Interviewer: The target is DNA polymerase III PolC-type from Streptomyces, possibly a single domain of it: MGWHRQLLIGFDLETTGTDPREARIVTGAVIEVKDGEPVGHREWLADPGIEIPEEAVAVHGITNARATAEGRPADQVADAIADVLVSYWKTGVPVVAYNAAFDLTLLSAELRRHGLPSLRDRLGGQDPAPVIDPYTIDRSVDRYRRGKRNLEAVCAEYGVPLDAAHDASADALAAARLARAIAGRHPKVAALGPAELHRRQIEWYAAWAADFQDFLRRKGNADAVVDATWPLREPADETVR

The starting minibinder is: MKKFWFNFEIFEYLEKQLEKLMEKIKKAKKKIKDDSSEEAKEKLKELLEEYEMFSFYLEDFEDESGSSRGRFRFRR

The two are predicted to dock like this:
Amino acid sequence: MGWHRQLLIGFDLETTGTDPREARIVTGAVIEVKDGEPVGHREWLADPGIEIPEEAVAVHGITNARATAEGRPADQVADAIADVLVSYWKTGVPVVAYNAAFDLTLLSAELRRHGLPSLRDRLGGQDPAPVIDPYTIDRSVDRYRRGKRNLEAVCAEYGVPLDAAHDASADALAAARLARAIAGRHPKVAALGPAELHRRQIEWYAAWAADFQDFLRRKGNADAVVDATWPLREPADETVR
Amino acid sequence: MKKFWFNFEIFEYLEKQLEKLMEKIKKAKKKIKDDSSEEAKEKLKELLEEYEMFSFYLEDFEDESGSSRGRFRFRR
Repeated sequence: MGWHRQLLIGFDLETTGTDPREARIVTGAVIEVKDGEPVGHREWLADPGIEIPEEAVAVHGITNARATAEGRPADQVADAIADVLVSYWKTGVPVVAYNAAFDLTLLSAELRRHGLPSLRDRLGGQDPAPVIDPYTIDRSVDRYRRGKRNLEAVCAEYGVPLDAAHDASADALAAARLARAIAGRHPKVAALGPAELHRRQIEWYAAWAADFQDFLRRKGNADAVVDATWPLREPADETVR
Repeated sequence: MKKFWFNFEIFEYLEKQLEKLMEKIKKAKKKIKDDSSEEAKEKLKELLEEYEMFSFYLEDFEDESGSSRGRFRFRR
């Protein structure tokens, strides 16, 4: 039985912004999905400790007033999410996140910001794995399909329903279902075990980054650098002050 | 300090290149109305191909920066 019909952990964050090294968690969701069926869920609301810009509020609907009044301390939310994800990785269960480098890098930055053990620390020195990223997979198996490759567009391509919400639970569920649908359409993806699929996504992401960097440099942006790191971008010394 | 997510500099670069190409394409289309030479047609074809290449990579970049919740429009 292929991994895509077994337990998958959908993961999503709604945040204060688009830079994963500076943005804060506003909501998080972890959805247990077995063969496309949600069988458990966890949600968190955080008080992010900074202002949620109006643009972000417009997207996900979480106001500053609500986050302040009802949100848990940001360090407790980041710690709880990290522990939940680590608990699944320790048993080999895949975590599914759409454009996973964003959410995992943001979570990693939150852990560091609060002086909490990193994901790697919690895993005894092992990297977080297996991660399944339907965005990276779709871009690799259907590179030349034109149009948007956001969650809604790719869900539409694979016939996966997505409720109208920038709600972490809805998006996490959709991401897990999308991973299942992609594997169902592409036998070569389904045939890779989760650990091997994780390693292949590292290679696929790096190949995309190299191609994009070469394009930018050829077209006059000679100093362009496109970061090839996936699924987690931890700077060796990015907190220089 | 290095911005991690190829920040808005790459996005702005791609957008500016597409804007420049759109203006060149408009001019090339106007020129063909007055001059239907093979040189004029070939110039338009080259511009359309270049536009397609930038558009293809801009779509990739927009998707990379617009993860499942990241359709915020507060840059600029």

Designer: All structures and binding changes here are computed, and none is confirmed by measurement.

Interviewer: Will the target be bound less tightly after swapping Y to P at position 57?

Designer: Yes, far less tightly, the prediction says. Y57, in the binder's second helix, hydrogen bonds to the target's D211 and rests against its F212 and F215. With proline, no reliable bound arrangement emerges. Proline lacks both the aromatic ring and the hydroxyl, and probably disrupts the helix too. The starting design remains the reference.

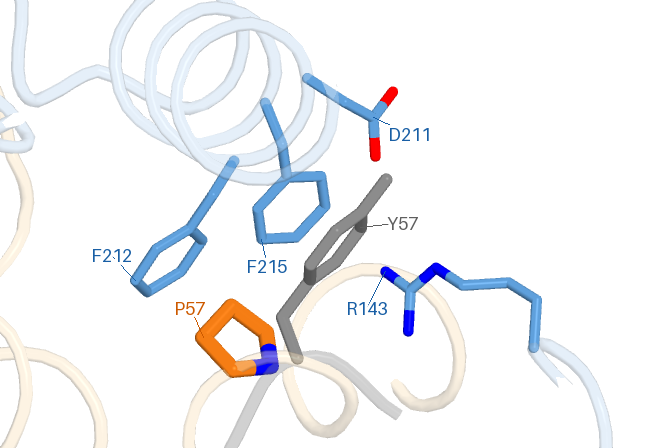
Y to P at position 57, overlaid on the earlier pose, with the old side chain gray, the new one orange, and target residues R143, D211, F212 and F215 blue. In every panel, a dashed line is a polar contact in that particular model; the text counts only contacts that most of the models share.

Interviewer: Suppose F to L at position 61 were present. Would this be a poorer binder?

Designer: No, a better one in the model. On the same helix, F61 touches the target's F212, while leucine reaches both F212 and W208. The binder shifts, bringing its F6 onto F212 and its E59 into a backbone hydrogen bond with the target's R149. The smaller hydrophobic side chain may settle more easily against these rings. This candidate becomes the reference.

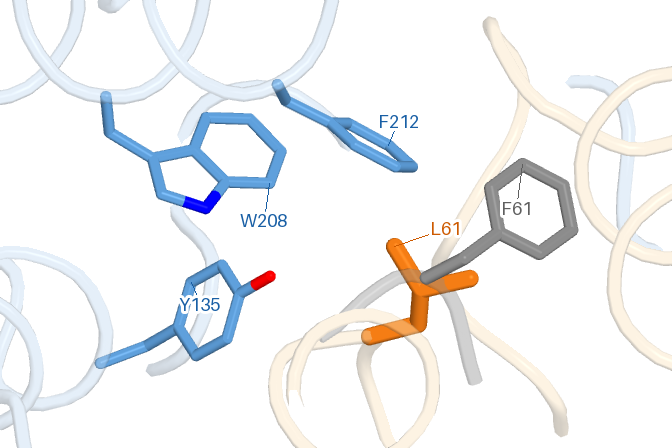
F to L at position 61, with target residues Y135, W208 and F212.

Interviewer: Does the candidate with S to G at position 65 lose affinity?

Designer: Yes, predicted affinity is lost. At the end of the second helix, S65 only grazes the target's V59, and glycine only grazes a few other residues. But the binder moves: its F4 gains contacts, while its Y13 and E50 lose their polar links to the target's K219. Glycine may loosen the helix end. We keep serine.

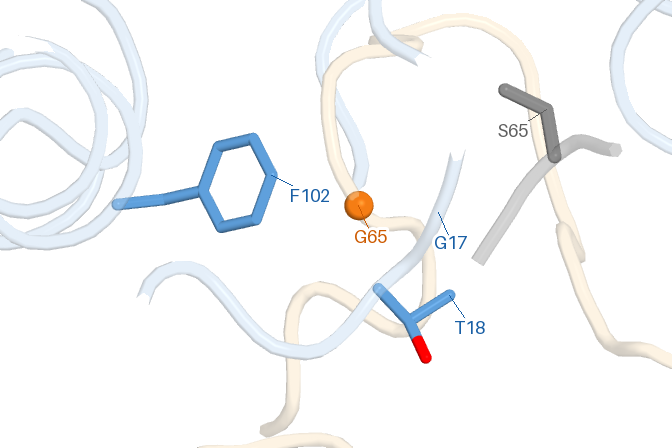
S to G at position 65, with the old binder overlaid on the new pose, near target residues G17, T18 and F102.

Interviewer: With M to F at position 1 and D to I at position 60, does binding go down?

Designer: Yes, it is predicted to go down sharply. The binder's first residue leaves the target's G17, T18 and A56 for E22. In the second helix, D60 forms salt bridges with the target's R143 and R149 and a hydrogen bond to W208, whereas isoleucine merely leans on W208. Losing that charge is a plausible cause, though this candidate cannot separate the swaps. Neither is kept.

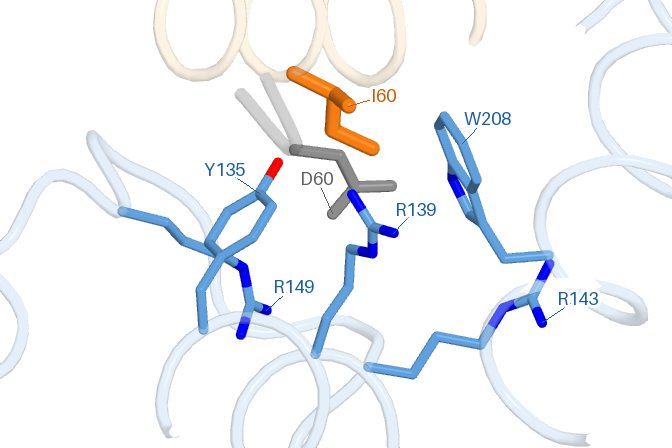
D to I at position 60, with target residues Y135, R139, R143, R149 and W208.

Interviewer: What happens with M to Q at position 1 and I to L at position 10?

Designer: Predicted binding stays put. Glutamine gives up the methionine's contacts and finds no lasting partner. In the first helix, leucine covers the target's F212 and L216 just as isoleucine does. The terminal contacts seem dispensable here, and the reference is unchanged.

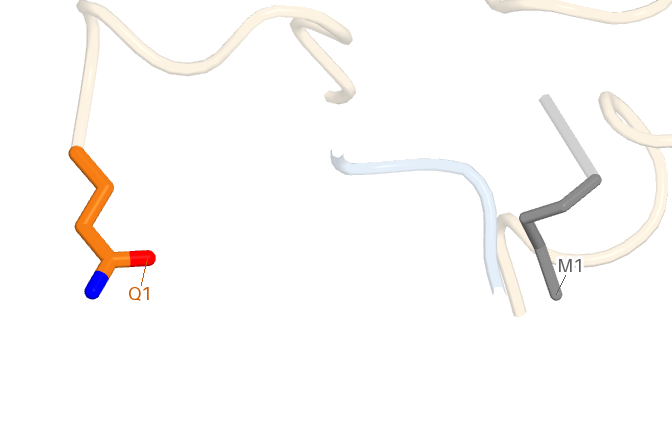
M to Q at position 1, with the old binder overlaid on the new pose and no target residue near enough to draw.

Interviewer: Does M to W at position 53 weaken or strengthen binding?

Designer: Neither; it's steady in the model. Both side chains lie against the target's F215 from the second helix. The larger ring finds no additional partner, so methionine stays.

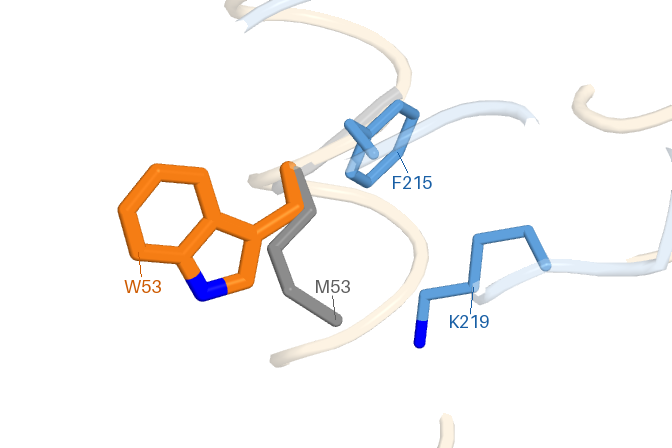
M to W at position 53, with target residues F215 and K219.

Interviewer: Will the target be bound less tightly after G to N at position 66 and R to I at position 71?

Designer: No, more tightly, by prediction. Both sit in the binder's closing loop, where neither original residue holds a stable contact. N66 just brushes the target's T18, but I71 nestles against its T18, E55, A56 and V59, and the binder repositions. A branched hydrocarbon suits those small, partly nonpolar side chains, although the gain can only be assigned to the pair. Both join L61 in the new reference.

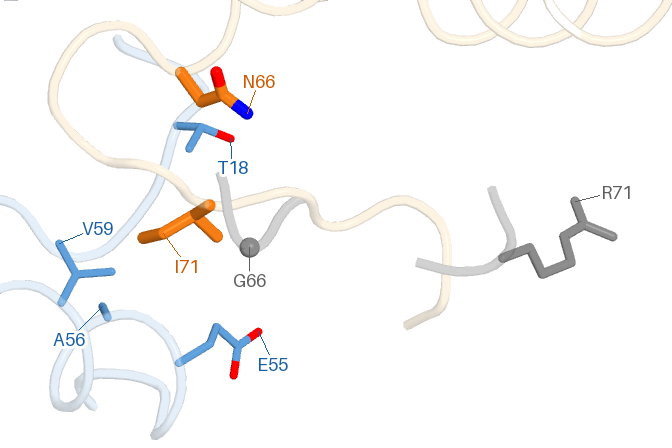
R to I at position 71 and G to N at position 66, with the old binder overlaid on the new pose, near target residues T18, E55, A56 and V59.

Interviewer: Suppose Y to N at position 57 and D to E at position 63 were present. A poorer binder?

Designer: Yes, a much poorer one is expected, and the model finds no trustworthy placement. Asparagine cannot replace the tyrosine ring against the target's F212 and F215. D63, in the same helix, normally touches the target's Y135 and R149 and hydrogen bonds to the R149 backbone. Either change could contribute, and both are dropped.

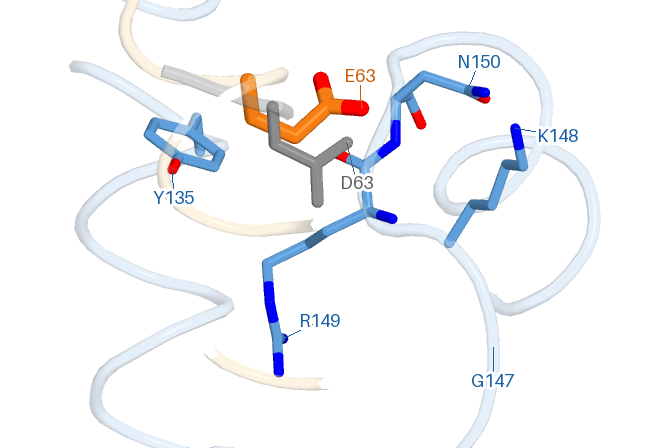
D to E at position 63, with target residues Y135, G147, K148, R149 and N150.

Interviewer: Does the candidate with D to V at position 60 lose affinity?

Designer: Yes, a great deal of computed affinity. Valine still touches the target's W208, but loses the hydrogen bond to it and the salt bridge to R143. The binder's F56 also comes off the target's R143 and Y144. This echoes the isoleucine candidate, now with a lone swap, and suggests the site needs the carboxylate. D60 stays.

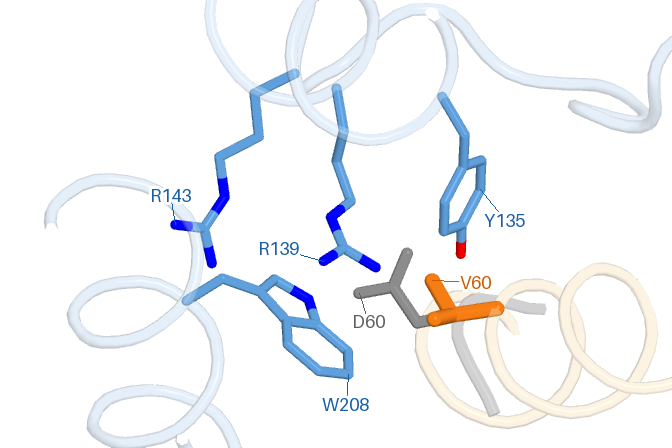
D to V at position 60, with target residues Y135, R139, R143 and W208.

Interviewer: After F to D at position 72, does binding go down?

Designer: No, it stays level in the prediction. This loop phenylalanine has no consistent partner, and aspartate only skims the target's K148. Little is lost or gained, so the reference holds.

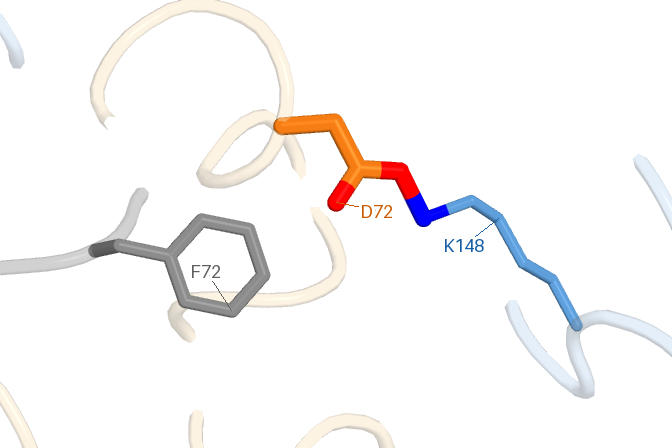
F to D at position 72, with the old binder overlaid on the new pose, near target residue K148.

Interviewer: What happens to binding with E to F at position 52?

Designer: Modelled binding decreases. E52, in the second helix, forms a salt bridge with the target's R146, which phenylalanine hardly reaches. The binder's Y57 also loses its hydrogen bond to the target's D211. A ring seems a poor substitute for the charge pair, and we keep glutamate.

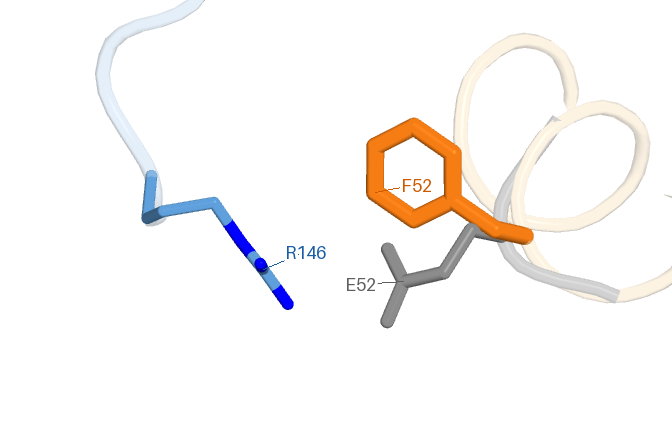
E to F at position 52, with target residue R146.

Interviewer: Do F to L at position 56 and E to R at position 62 weaken or strengthen binding?

Designer: Neither; the prediction is steady. Both are in the second helix. Leucine preserves the phenylalanine's packing against the target's R143 and Y144. Arginine abandons the salt bridge from E62 to the target's K148, and the binder's E59 loses its bridge to R146. Apparently some salt bridges are expendable, at least in this combination. Neither swap carries forward.

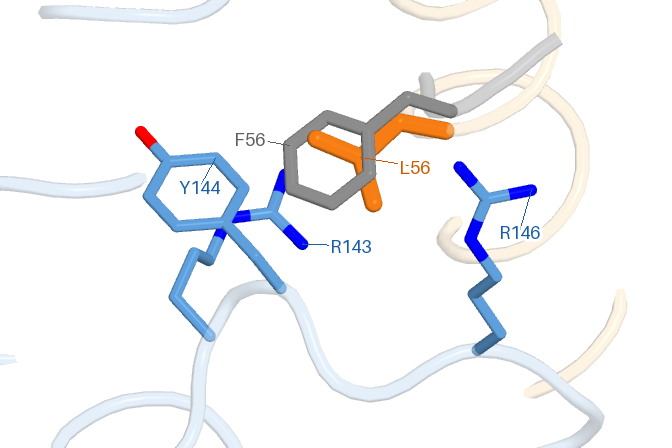
F to L at position 56, with target residues R143, Y144 and R146.

Interviewer: Will the target be bound less tightly after E to R at position 64?

Designer: Yes, far less tightly in the model. Late in the second helix, E64 hydrogen bonds to the target's Y135 and Y205, lies against W208 and pairs with R139. Arginine keeps some packing but loses those hydrogen bonds and puts a positive charge beside R139. The binder shifts, and its D60 parts from the target's R143. Repulsion and lost polar contacts probably combine, so E64 stays.

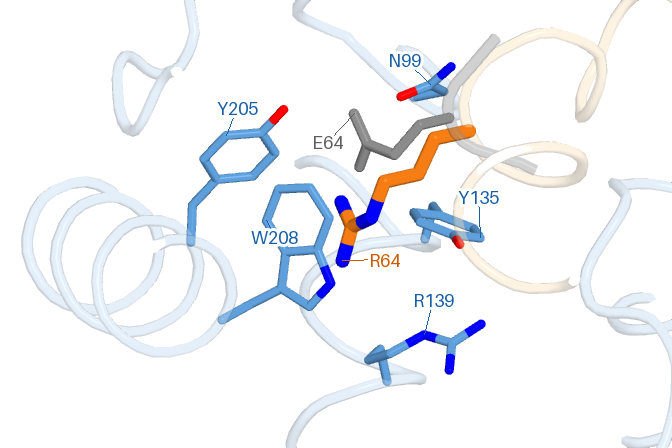
E to R at position 64, with target residues N99, Y135, R139, Y205 and W208.

Interviewer: Suppose F to D at position 54 and I to Y at position 71 were present. Would binding be poorer?

Designer: Yes, much poorer, by prediction. In the second helix, aspartate still touches the target's F215 and K219, and adds a salt bridge to K219. Tyrosine in the loop adds hydrogen bonds to the target's E14 and T15 backbone. Those contacts don't explain the drop. Putting a charge against F215 may be costly, or tyrosine may crowd its site, but neither swap is isolated. Both are set aside.

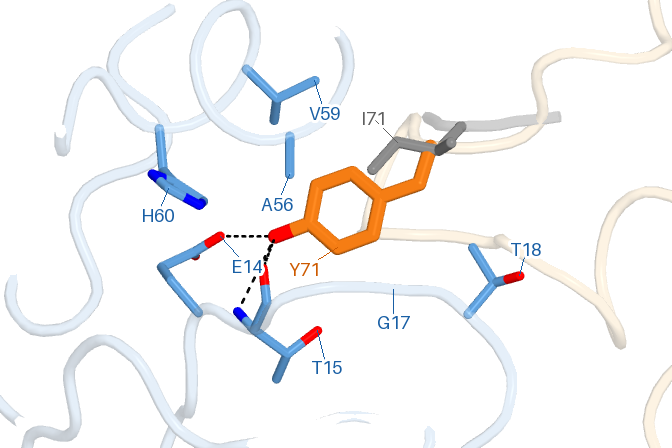
I to Y at position 71, with target residues E14, T15, G17, T18, A56, V59 and H60.

Interviewer: Does the candidate with R to H at position 69 lose affinity?

Designer: No, predicted affinity is preserved. R69, in the loop, forms salt bridges with the target's D12 and D103. Histidine gives those up, but hydrogen bonds to D103 and retains both the bond to the target's L13 backbone and the packing on its F102. That seems sufficient, though the reference keeps arginine.

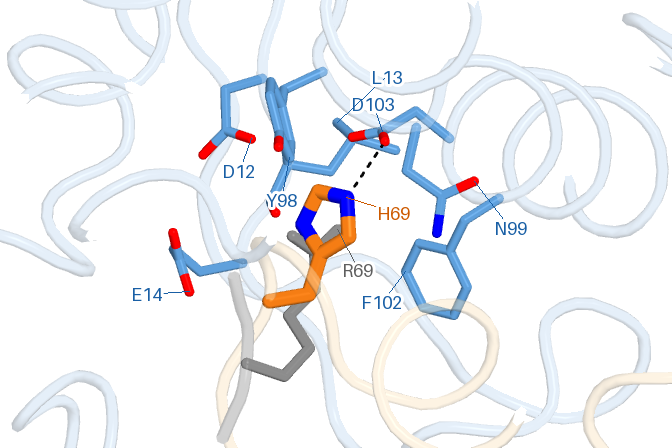
R to H at position 69, with target residues D12, L13, E14, Y98, N99, F102 and D103.

Interviewer: With E to W at position 52 and D to E at position 63, does binding go down?

Designer: Yes, it goes down in the model. Tryptophan, like phenylalanine earlier, sacrifices the salt bridge to the target's R146. E63 reaches the target's N99 and N150 but loses the hydrogen bond to the R149 backbone. Either loss could matter, and neither swap is kept.

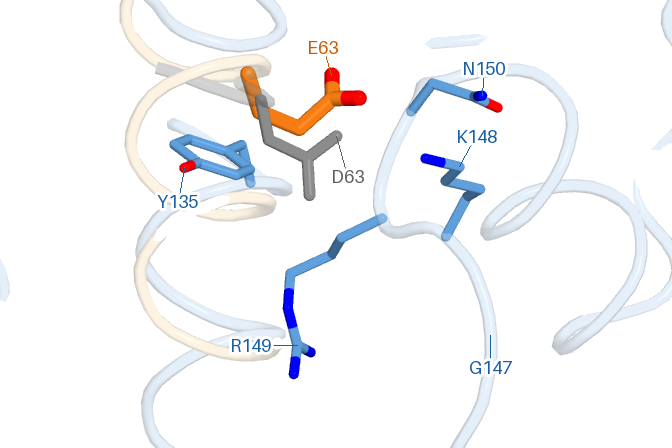
D to E at position 63, with target residues Y135, G147, K148, R149 and N150.

Interviewer: What happens with R to E at position 73?

Designer: Binding is expected to stay put. This loop arginine only brushes the target's E55, while glutamate forms a salt bridge with its K148. A charge pair on a flexible tail may be worth little in competition with water. The reference stands.

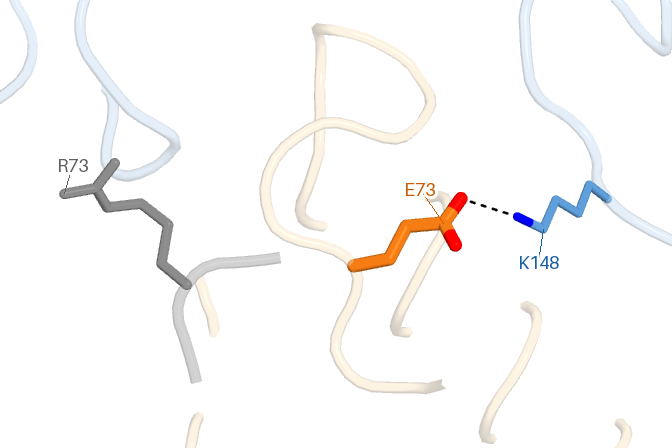
R to E at position 73, with the old binder overlaid on the new pose, near target residue K148.

Interviewer: Does D to E at position 63, on its own, weaken or strengthen binding?

Designer: It weakens predicted binding. Glutamate spreads onto the target's Y98, N99 and N150, yet again loses the hydrogen bond to the R149 backbone. The charge is identical, so length probably matters. This loss is milder than with N57 alongside, which suggests that replacing the binder's Y57 contributed to that collapse. Aspartate stays.

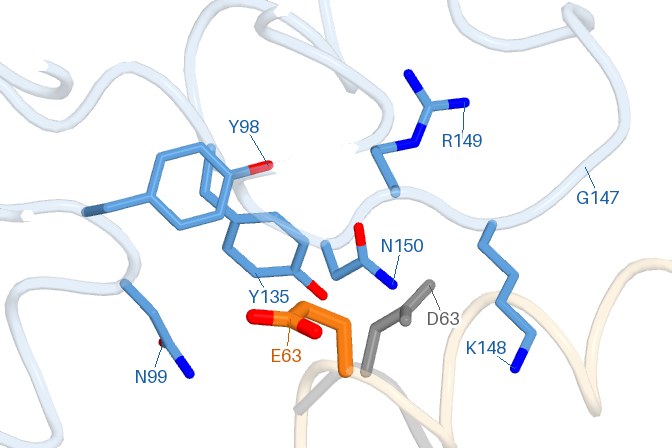
D to E at position 63, with target residues Y98, N99, Y135, G147, K148, R149 and N150.

Interviewer: Which design is best overall?

Designer: The reference carrying F to L at position 61, G to N at position 66 and R to I at position 71. It is predicted to bind far better than the start, with a confidently modelled interface.

Its sequence is: MKKFWFNFEIFEYLEKQLEKLMEKIKKAKKKIKDDSSEEAKEKLKELLEEYEMFSFYLEDLEDESNSSRGIFRFRR

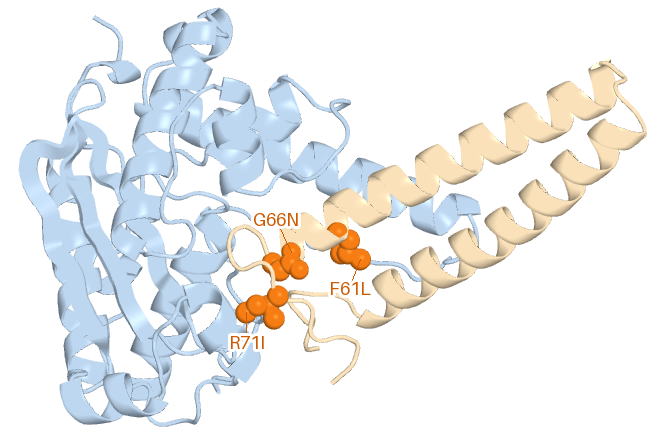
The whole final complex, with the target pale blue, the binder pale orange and the side chains that differ from the start as orange spheres.

Interviewer: What does this target want from a binder?

Designer: The predictions favor a hydrophobic face against the target's F212, F215 and L216, supplied by binder positions 10, 13, 14, 53, 54, 57 and 61, with tyrosine at 57 and leucine at 61. Beside it they favor acidic binder residues: E52 for the target's R146, D60 for its R143 and W208, the short D63 for its R149 backbone, and E64 for its R139, Y135 and Y205. In the binder's loop, they favor I71, together with N66, against the patch around the target's T18 and V59.

They argue against proline at binder position 57, aromatics at 52, hydrophobic replacements at 60, extra length at 63, positive charge at 64, glycine at 65, and D54 combined with Y71. Positions 72 and 73 tolerate a change of charge, and a new salt bridge there is no assurance of tighter predicted binding.